The target is immunity protein 21 of a polymorphic toxin system. Its site consists mostly of loops, including a glycine-rich stretch, with helical and strand residues alongside.

Target sequence: MVRYSESGVVEWVQSGGGPLIAVPETVLLFWTGADGEENASDYDRACEIDGYLGLLPVGDSAALVLGDQPASTAFLPEHGAFVRLWAAESEDEVLAGVDTAITSAEWLHEVRWEVPGTVLLFDSAWPGKDTDRTDCLRVELEPGRYAVRAANVQPGPETWLGLVQLRRLP

Starting binder, a 76-residue minibinder: MSEAQEILRELSRNFDYSSLPPEQKEFKRRVVKAFVRNPEGLLESLREIYEEYREFLLEEQKEKVEKAIERLERLR

Here is the predicted structure of the unmutated complex.
């Protein structure tokens, strides 16, 4: 089921086992997930991303892979950021810590992502044509070039988050 | 998310470590692909793939796979 990201509403996307991927809507149908030849599928390409972030060509655009371990992930429009849940006791605890986490984060090496507009976040094993059959979040983004950076933060003793912040470049 | 997809998600967490032997990573990928290609056939696919890979899995991982199989059998 495809859900829409809205300010003030937090919707989490869970993976069924593969890395989550954000694919521009305009090239969604070019993502074939686990379909195709063994060990050469789009899903296999996503699984080979090393580290927390990677870009993969999809159609005439690129998709953003949220690498490392799969984690429940939400998008917070007011921060322009995905929040990856490594550990937490409650959603309230996550949301209470995000402002501080973002301002205190030690950001990793960033990537540059040309985003044509809206992206869909879902488990990379699924083909884009089948996003209605899996957990999926639609994220509205202004078209443009983005600096995308990742950090792992611990805003509290029981709360571990991954942050993936998108900052639109001039 | 279907209950079968949730069972797979919980199982797959036991195979998320970057230092896993290649056969354990391959096991996870094969099961996930089988599910996406035919969600209704996950039980049969998991049994078949498990038989092929069980010698490469840790005892704790085998216990998780067998528990997942039992849970899937109850959905039939």
């Amino acid at each position: 089921m495809v859900r829409y990201s809205e300010s003030g509403v937090v919707e989490w996307v869970q993976s069924g086992g593969g890395p989550l991927i954000a694919v521009p809507e305009t090239v969604l149908l070019f993502w074939t997930g686990a379909d195709g030849e063994e060990n050469a599928s789009d899903y296999d390409r996503a699984c080979e991303i090393d580290g927390y972030l990677g870009l993969l060509p999809v159609g005439d655009s690129a998709a953003l892979v949220l690498g490392d371990q799969p984690a429940s992930t939400a998008f917070l429009p007011e921060h322009g950021a995905f929040v990856r849940l490594w550990a937490a006791e409650s959603e309230d605890e996550v949301l209470a810590g995000v402002d501080t986490a973002i301002t205190s984060a030690e950001w990793l090496h960033e990537v540059r992502w040309e985003v044509p507009g809206t992206v869909l976040l879902f488990d990379s094993a699924w083909p884009g044509k089948d996003t209605d059959r899996t957990d999926c979040l639609r994220v509205e983004l202004e078209p443009g070039r983005y600096a995308v950076r990742a950090a792992n933060v611990q805003p509290g003793p029981e709360t571990w988050l991954g942050l993936v912040q998108l900052r639109r470049l001039p | 998310m279907s209950e079968a997809q949730e069972i797979l998600r919980e199982l797959s967490r036991n195979f998320d470590y970057s230092s896993l032997p290649p056969e354990q990573k391959e096991f996870k990928r094969r099961v996930v692909k089988a599910f996406v290609r035919n969600p209704e056939g996950l039980l049969e696919s998991l049994r078949e793939i498990y038989e092929e890979y069980r010698e490469f899995l840790l005892e704790e991982q085998k216990e998780k796979v067998e528990k997942a199989i039992e849970r899937l059998e109850r959905l039939r």

All structures and binding outcomes here are predicted by computer, not measured. Each variant makes swaps in the template, the best binder so far.

## Variant 1: R9N/K33H

Binder Arg9 hydrogen-bonds to target Gln14, while Lys33 rests on target Ala34 and Tyr43 and salt-bridges Asp44. If we introduce R9N/K33H, should we expect improvement?

Result: No, expect a steep decline. No reliable binding arrangement emerges. Losing the salt bridge may matter, but the swaps' effects are entangled.

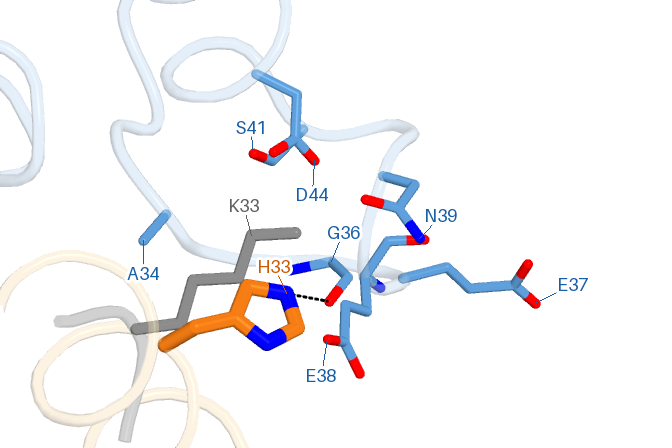
K33H near target Ala34 and Asp44, with the old side chain gray, the new one orange and target residues blue. These views use one predicted model apiece and draw its polar contacts as dashes; the discussion ignores those that don't recur across predictions.

## Variant 2: R29Y/V36I

Binder Arg29 touches target Tyr43 and Cys47 and pairs with Glu48; Val36 sits against target Ala125 and Trp126. Is R29Y/V36I likely to hurt the interaction?

Result: Yes, it likely hurts badly. The binder cannot be placed with confidence, so contacts cannot show which swap is responsible.

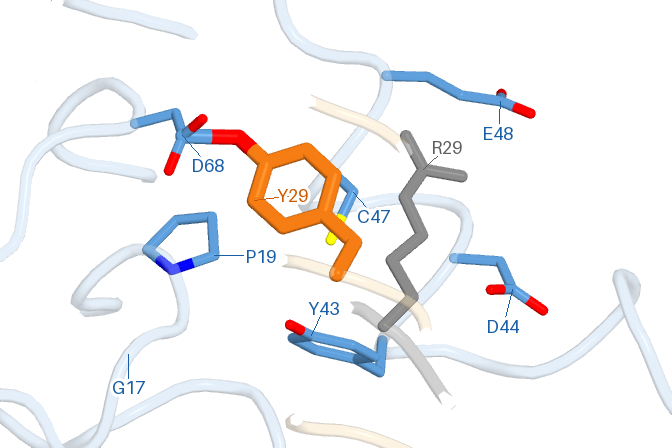
R29Y beside target Tyr43, Cys47 and Glu48.

## Variant 3: M1L/L8H

Binder Met1 lies against target Gln14, and Leu8, in the first helix, grazes target Gly16. Does M1L/L8H improve recognition?

Result: No, predicted recognition worsens sharply, with no dependable docking. Polar histidine may disturb packing that leucine supports.

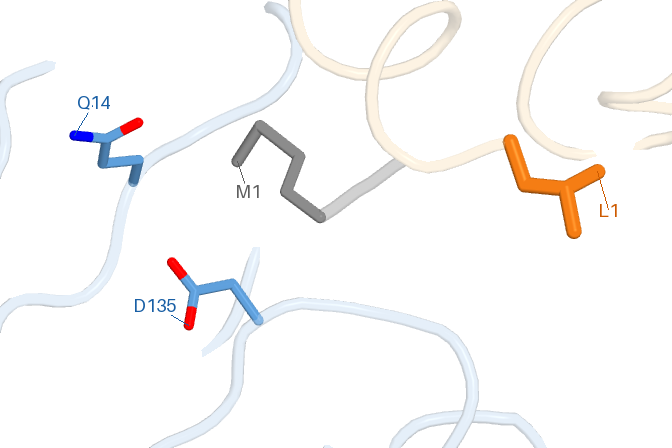
M1L overlaid on the template's pose, near target Gln14 and Asp135.

## Variant 4: R9S

Arg9, in the binder's first helix, leans on target Gln14 and hydrogen-bonds to it. Should we expect R9S to improve the binder?

Result: Yes, improvement is expected, and this becomes the template. Ser9 hydrogen-bonds to the backbone of target Ser15, although binder Arg37 loses its bond to target Gly36. A smaller side chain may fit this loop more easily.

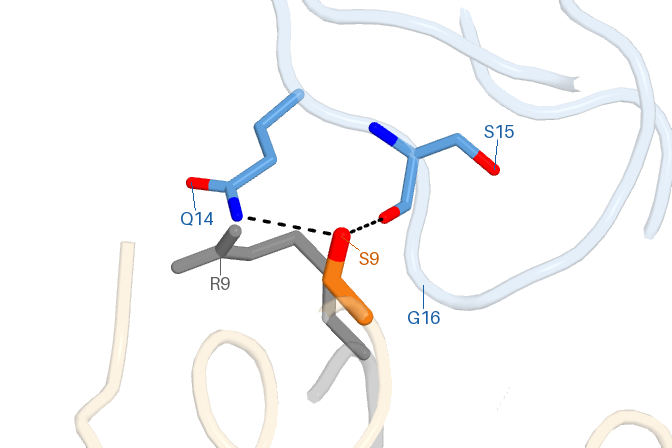
R9S beside target Gln14, Ser15 and Gly16.

## Variant 5: K33R/V36L

In the binder's second helix, Lys33 pairs with target Asp44, and Val36 meets target Ala125 and Trp126. Is K33R/V36L likely to harm binding?

Result: Yes, severe harm is predicted, and no credible complex forms. Charge and hydrophobicity are preserved, which suggests that shape matters at one or both positions.

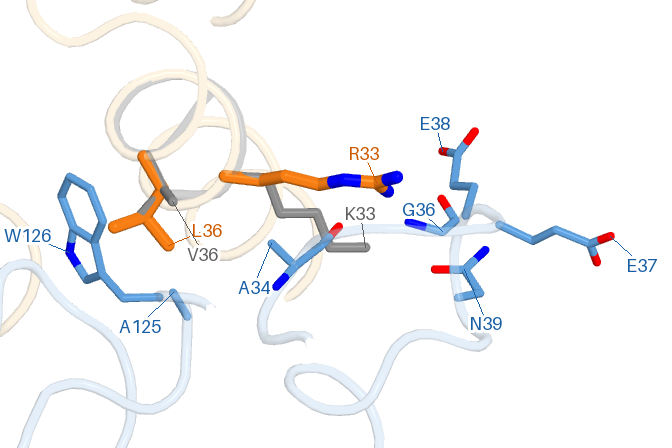
K33R/V36L overlaid on the template's pose, near target Ala34, Ala125 and Trp126.

## Variant 6: R29F/V36R

Binder Arg29 contacts target Tyr43, Cys47 and Glu48, while Val36 covers target Ala125 and Trp126. Does R29F/V36R confer better recognition?

Result: No, modelled recognition is far worse. The binder sits differently, with Phe29 on target Tyr43 and Arg36 salt-bridging target Asp35 and touching Pro127. These contacts apparently cannot replace those lost.

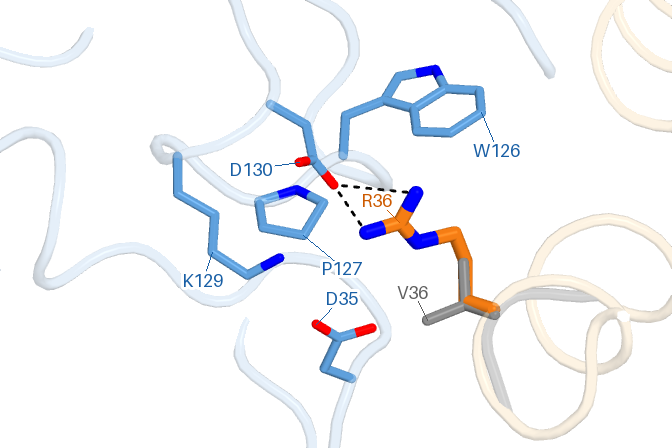
V36R near target Asp35, Trp126 and Pro127, with the template overlaid on the variant's pose.

## Variant 7: Q5D

Gln5, in the binder's first helix, only brushes target Gln14, Gly16 and Thr134. With Q5D, should we expect a better binder?

Result: No, expect a decline. Asp5 keeps no stable contact with the target, perhaps because a short, charged side chain favors water over this surface.

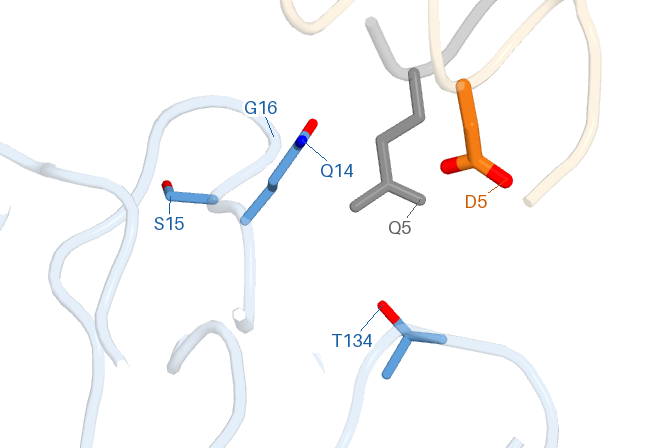
Q5D near target Gln14, Gly16 and Thr134.

## Variant 8: P39Q

Pro39, in a binder loop, lightly touches target Trp126 and Arg133. Could P39Q hurt the interaction?

Result: Yes, it likely does. Gln39 settles against target Trp126 and hydrogen-bonds to Arg133, so contacts do not explain the decline. Proline's rigidity may help shape the loop.

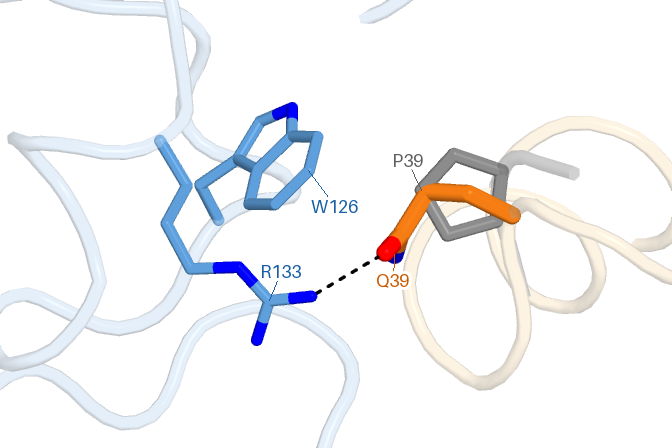
P39Q beside target Trp126 and Arg133.

## Variant 9: D16S/R37I

Binder loop residue Asp16 rests on target Gln69, and Arg37, in the second helix, hydrogen-bonds to the backbone of target Ala34. Does D16S/R37I improve recognition?

Result: No, predicted recognition falls steeply. Ser16 still meets target Gln69, but Ile37 has no lasting partner. Its side chain cannot donate hydrogen bonds, a plausible cause.

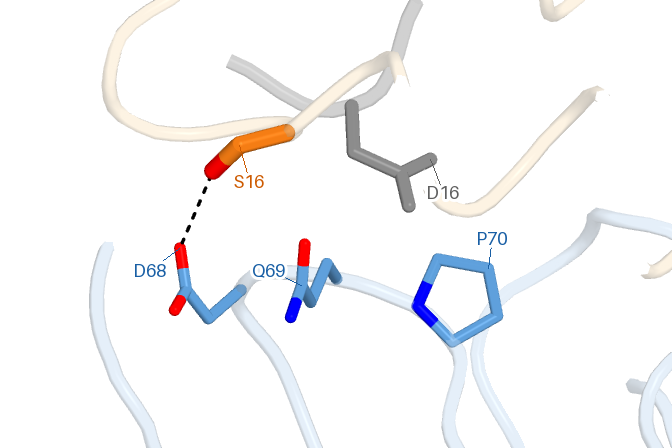
D16S near target Asp68, Gln69 and Pro70.

## Variant 10: Q5L/D16I

Binder Gln5 skims target Gln14, Gly16 and Thr134, while Asp16 contacts target Gln69. If we introduce Q5L/D16I, should the binder improve?

Result: Yes, improvement is expected, and both swaps join the template. Leu5 grazes target Gln14 through Gly16 and Asp135, Ile16 stays on target Gln69, and binder Met1 leaves target Gln14. Removing a negative charge near target Asp68 may help, though neither swap is tested alone.

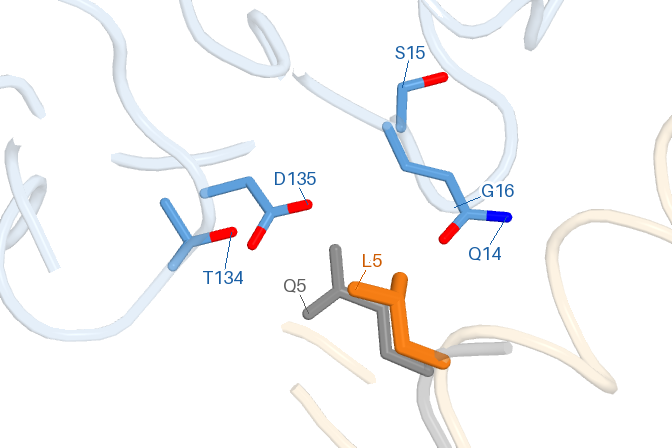
Q5L near target Gln14, Ser15, Gly16 and Asp135.

## Variant 11: I16M/V32I

Binder Ile16 touches target Gln69, and Val32, in the second helix, nestles against target Gly17 and Tyr43. Is I16M/V32I likely to weaken the interaction?

Result: Yes, weakening is predicted. Met16 adds target Pro70 to its contacts and Ile32 adds target Gly16, which leaves the decline unexplained. Extra bulk might crowd the glycine-rich loop.

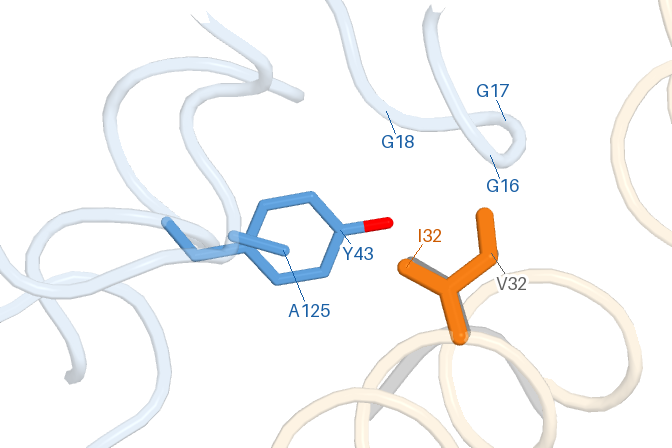
V32I beside target Gly16, Gly17 and Tyr43.

## Variant 12: S9L/R29Y

Binder Ser9 bonds to the backbone of target Ser15; Arg29 touches target Tyr43 and Cys47 and salt-bridges Glu48. Does S9L/R29Y confer improved recognition?

Result: Yes, predicted recognition improves, and both swaps enter the template. The binder shifts. Tyr29 lies against target Gly18, Pro19, Cys47 and Pro70 and makes a backbone hydrogen bond to Tyr43, while Leu9 only skims target Gln14 through Gly16. Binder Leu5 now reaches target Trp126, binder Ser12 trades a bond to target Gly16 for one to Ser15, and binder Lys33 leaves target Ala34.

A ring plausibly suits this proline-lined patch, though the credit cannot be divided. R29Y also appears in variant 2, so its partner swap or the template evidently matters.

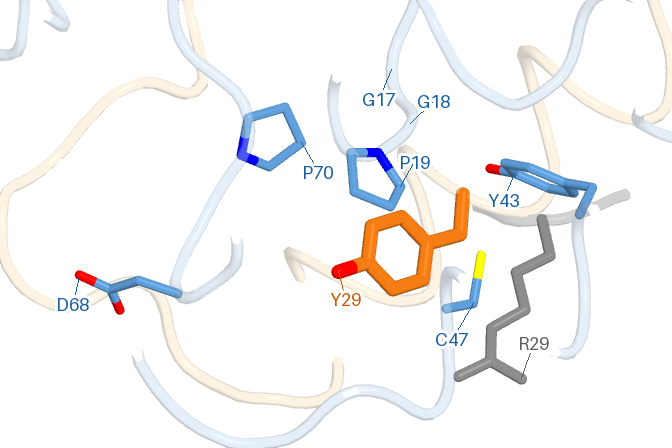
R29Y among target Gly18, Pro19, Tyr43, Cys47 and Pro70.

## Variant 13: Y17K/K33H

The backbone of binder loop residue Tyr17 hydrogen-bonds to target Gln69, and Lys33 engages target Tyr43 and Asp44. Should we expect Y17K/K33H to bring improvement?

Result: No, expect a large decline. The binder's placement becomes uncertain. Losing lysine's charge at position 33 may contribute, as may losing the ring at 17.

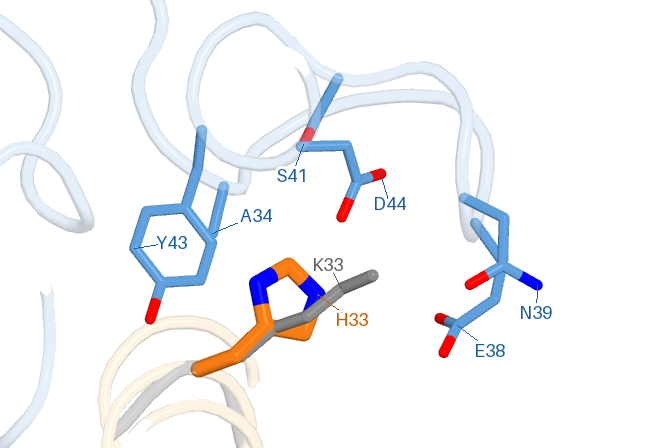
K33H overlaid on the template's pose, near target Tyr43 and Asp44.

## Variant 14: F35L/R37K

Binder Phe35 presses on target Trp126, while Arg37 hydrogen-bonds to the backbone of target Ala34 and Gly36. Is F35L/R37K likely to hurt?

Result: Yes, it likely hurts greatly, leaving no trustworthy arrangement. Leucine lacks the aromatic face and lysine lacks arginine's forked array of hydrogen-bond donors; either could matter.

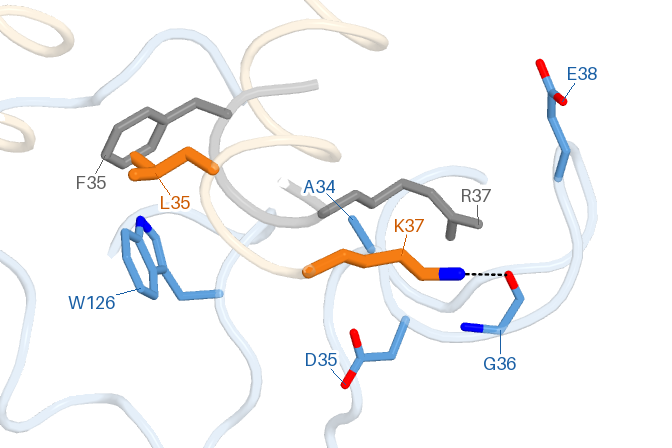
F35L/R37K near target Ala34, Gly36 and Trp126.

## Variant 15: Y29R/V36R

Binder Tyr29 occupies the patch around target Pro19 and Pro70, and Val36 meets target Ala125 and Trp126. Does Y29R/V36R enhance recognition?

Result: No, computed recognition is much worse, without a convincing complex. Both swaps put long, charged side chains on largely nonpolar surfaces. Earlier templates dock with Arg29, making Arg36 the stronger suspect.

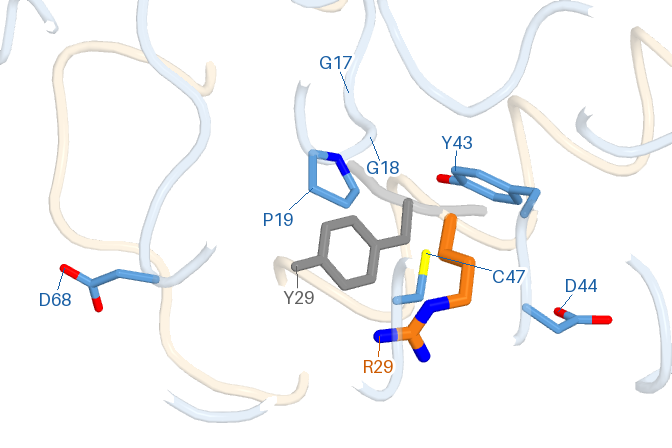
Y29R near target Pro19, Tyr43 and Cys47.

## Variant 16: R37Q

Binder Arg37 leans on target Ala34 and bonds to the backbone there and at Gly36. If we introduce R37Q, should we expect a gain?

Result: No, expect a sharp drop, with no reliable docking. Glutamine can donate hydrogen bonds but probably lacks the reach or charge that this loop favors.

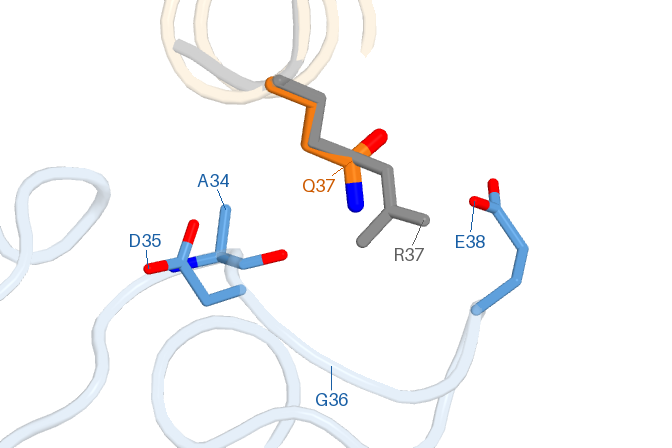
R37Q overlaid on the template's pose, near target Ala34, Asp35 and Gly36.

## Variant 17: K33H

Binder Lys33 lies along target Tyr43 and salt-bridges Asp44. Is K33H alone likely to damage the interaction?

Result: Yes, heavy damage is predicted, and the binder finds no settled position. Shorter and mostly neutral, histidine probably cannot sustain the salt bridge. This swap could also account for variants 1 and 13.

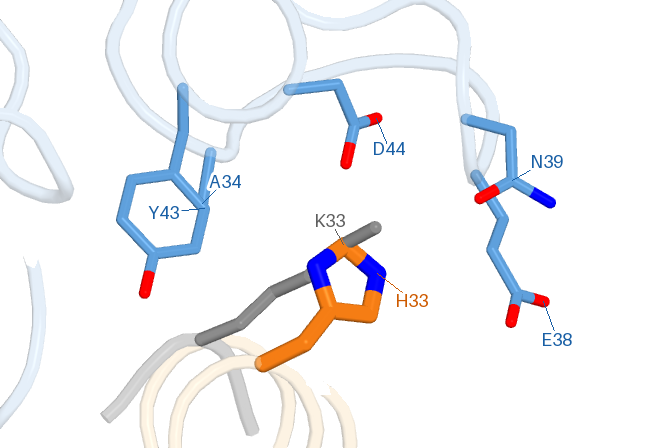
K33H beside target Tyr43 and Asp44.

## What this target wants

The best design is variant 12, which differs from the start by Q5L/R9L/D16I/R29Y. It is predicted to bind far better, with a confidently modelled interface.

Final sequence: MSEALEILLELSRNFIYSSLPPEQKEFKYRVVKAFVRNPEGLLESLREIYEEYREFLLEEQKEKVEKAIERLERLR

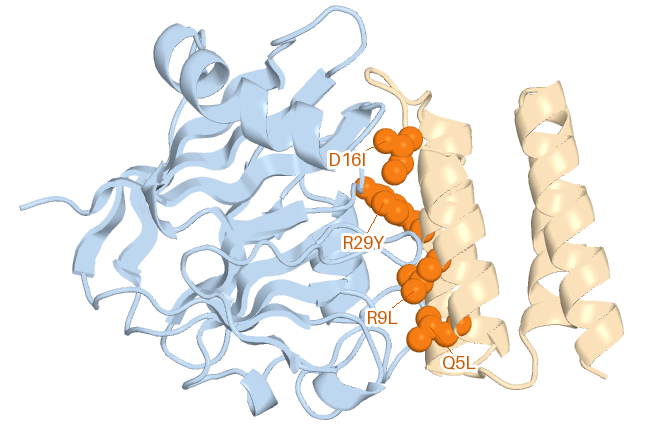
The whole final complex, with the target pale blue, the binder pale orange and side chains that differ from the start as orange spheres.

The predictions favor an interface carried by the binder's second helix. Single swaps most clearly support two long, positive side chains: Lys33 for target Asp44, and Arg37 for the backbone of target Ala34 and Gly36. Paired swaps suggest aromatic Tyr29 against the target's prolines, aromatic Phe35 on target Trp126, and compact Val32 and Val36 against target Ala125 and Trp126.

Elsewhere, the favored design places nonpolar Leu5 on target Trp126 and Ile16 on target Trp86, while binder Ser12 hydrogen-bonds to the backbone of the glycine-rich loop. Binder position 9 does not need arginine.

In the binder, the predictions argue against aspartate at 5, glutamine at 39, bulkier residues at 32 or 36, and replacing Lys33 or Arg37. Neither a chemically similar swap nor an added contact ensures better predicted binding.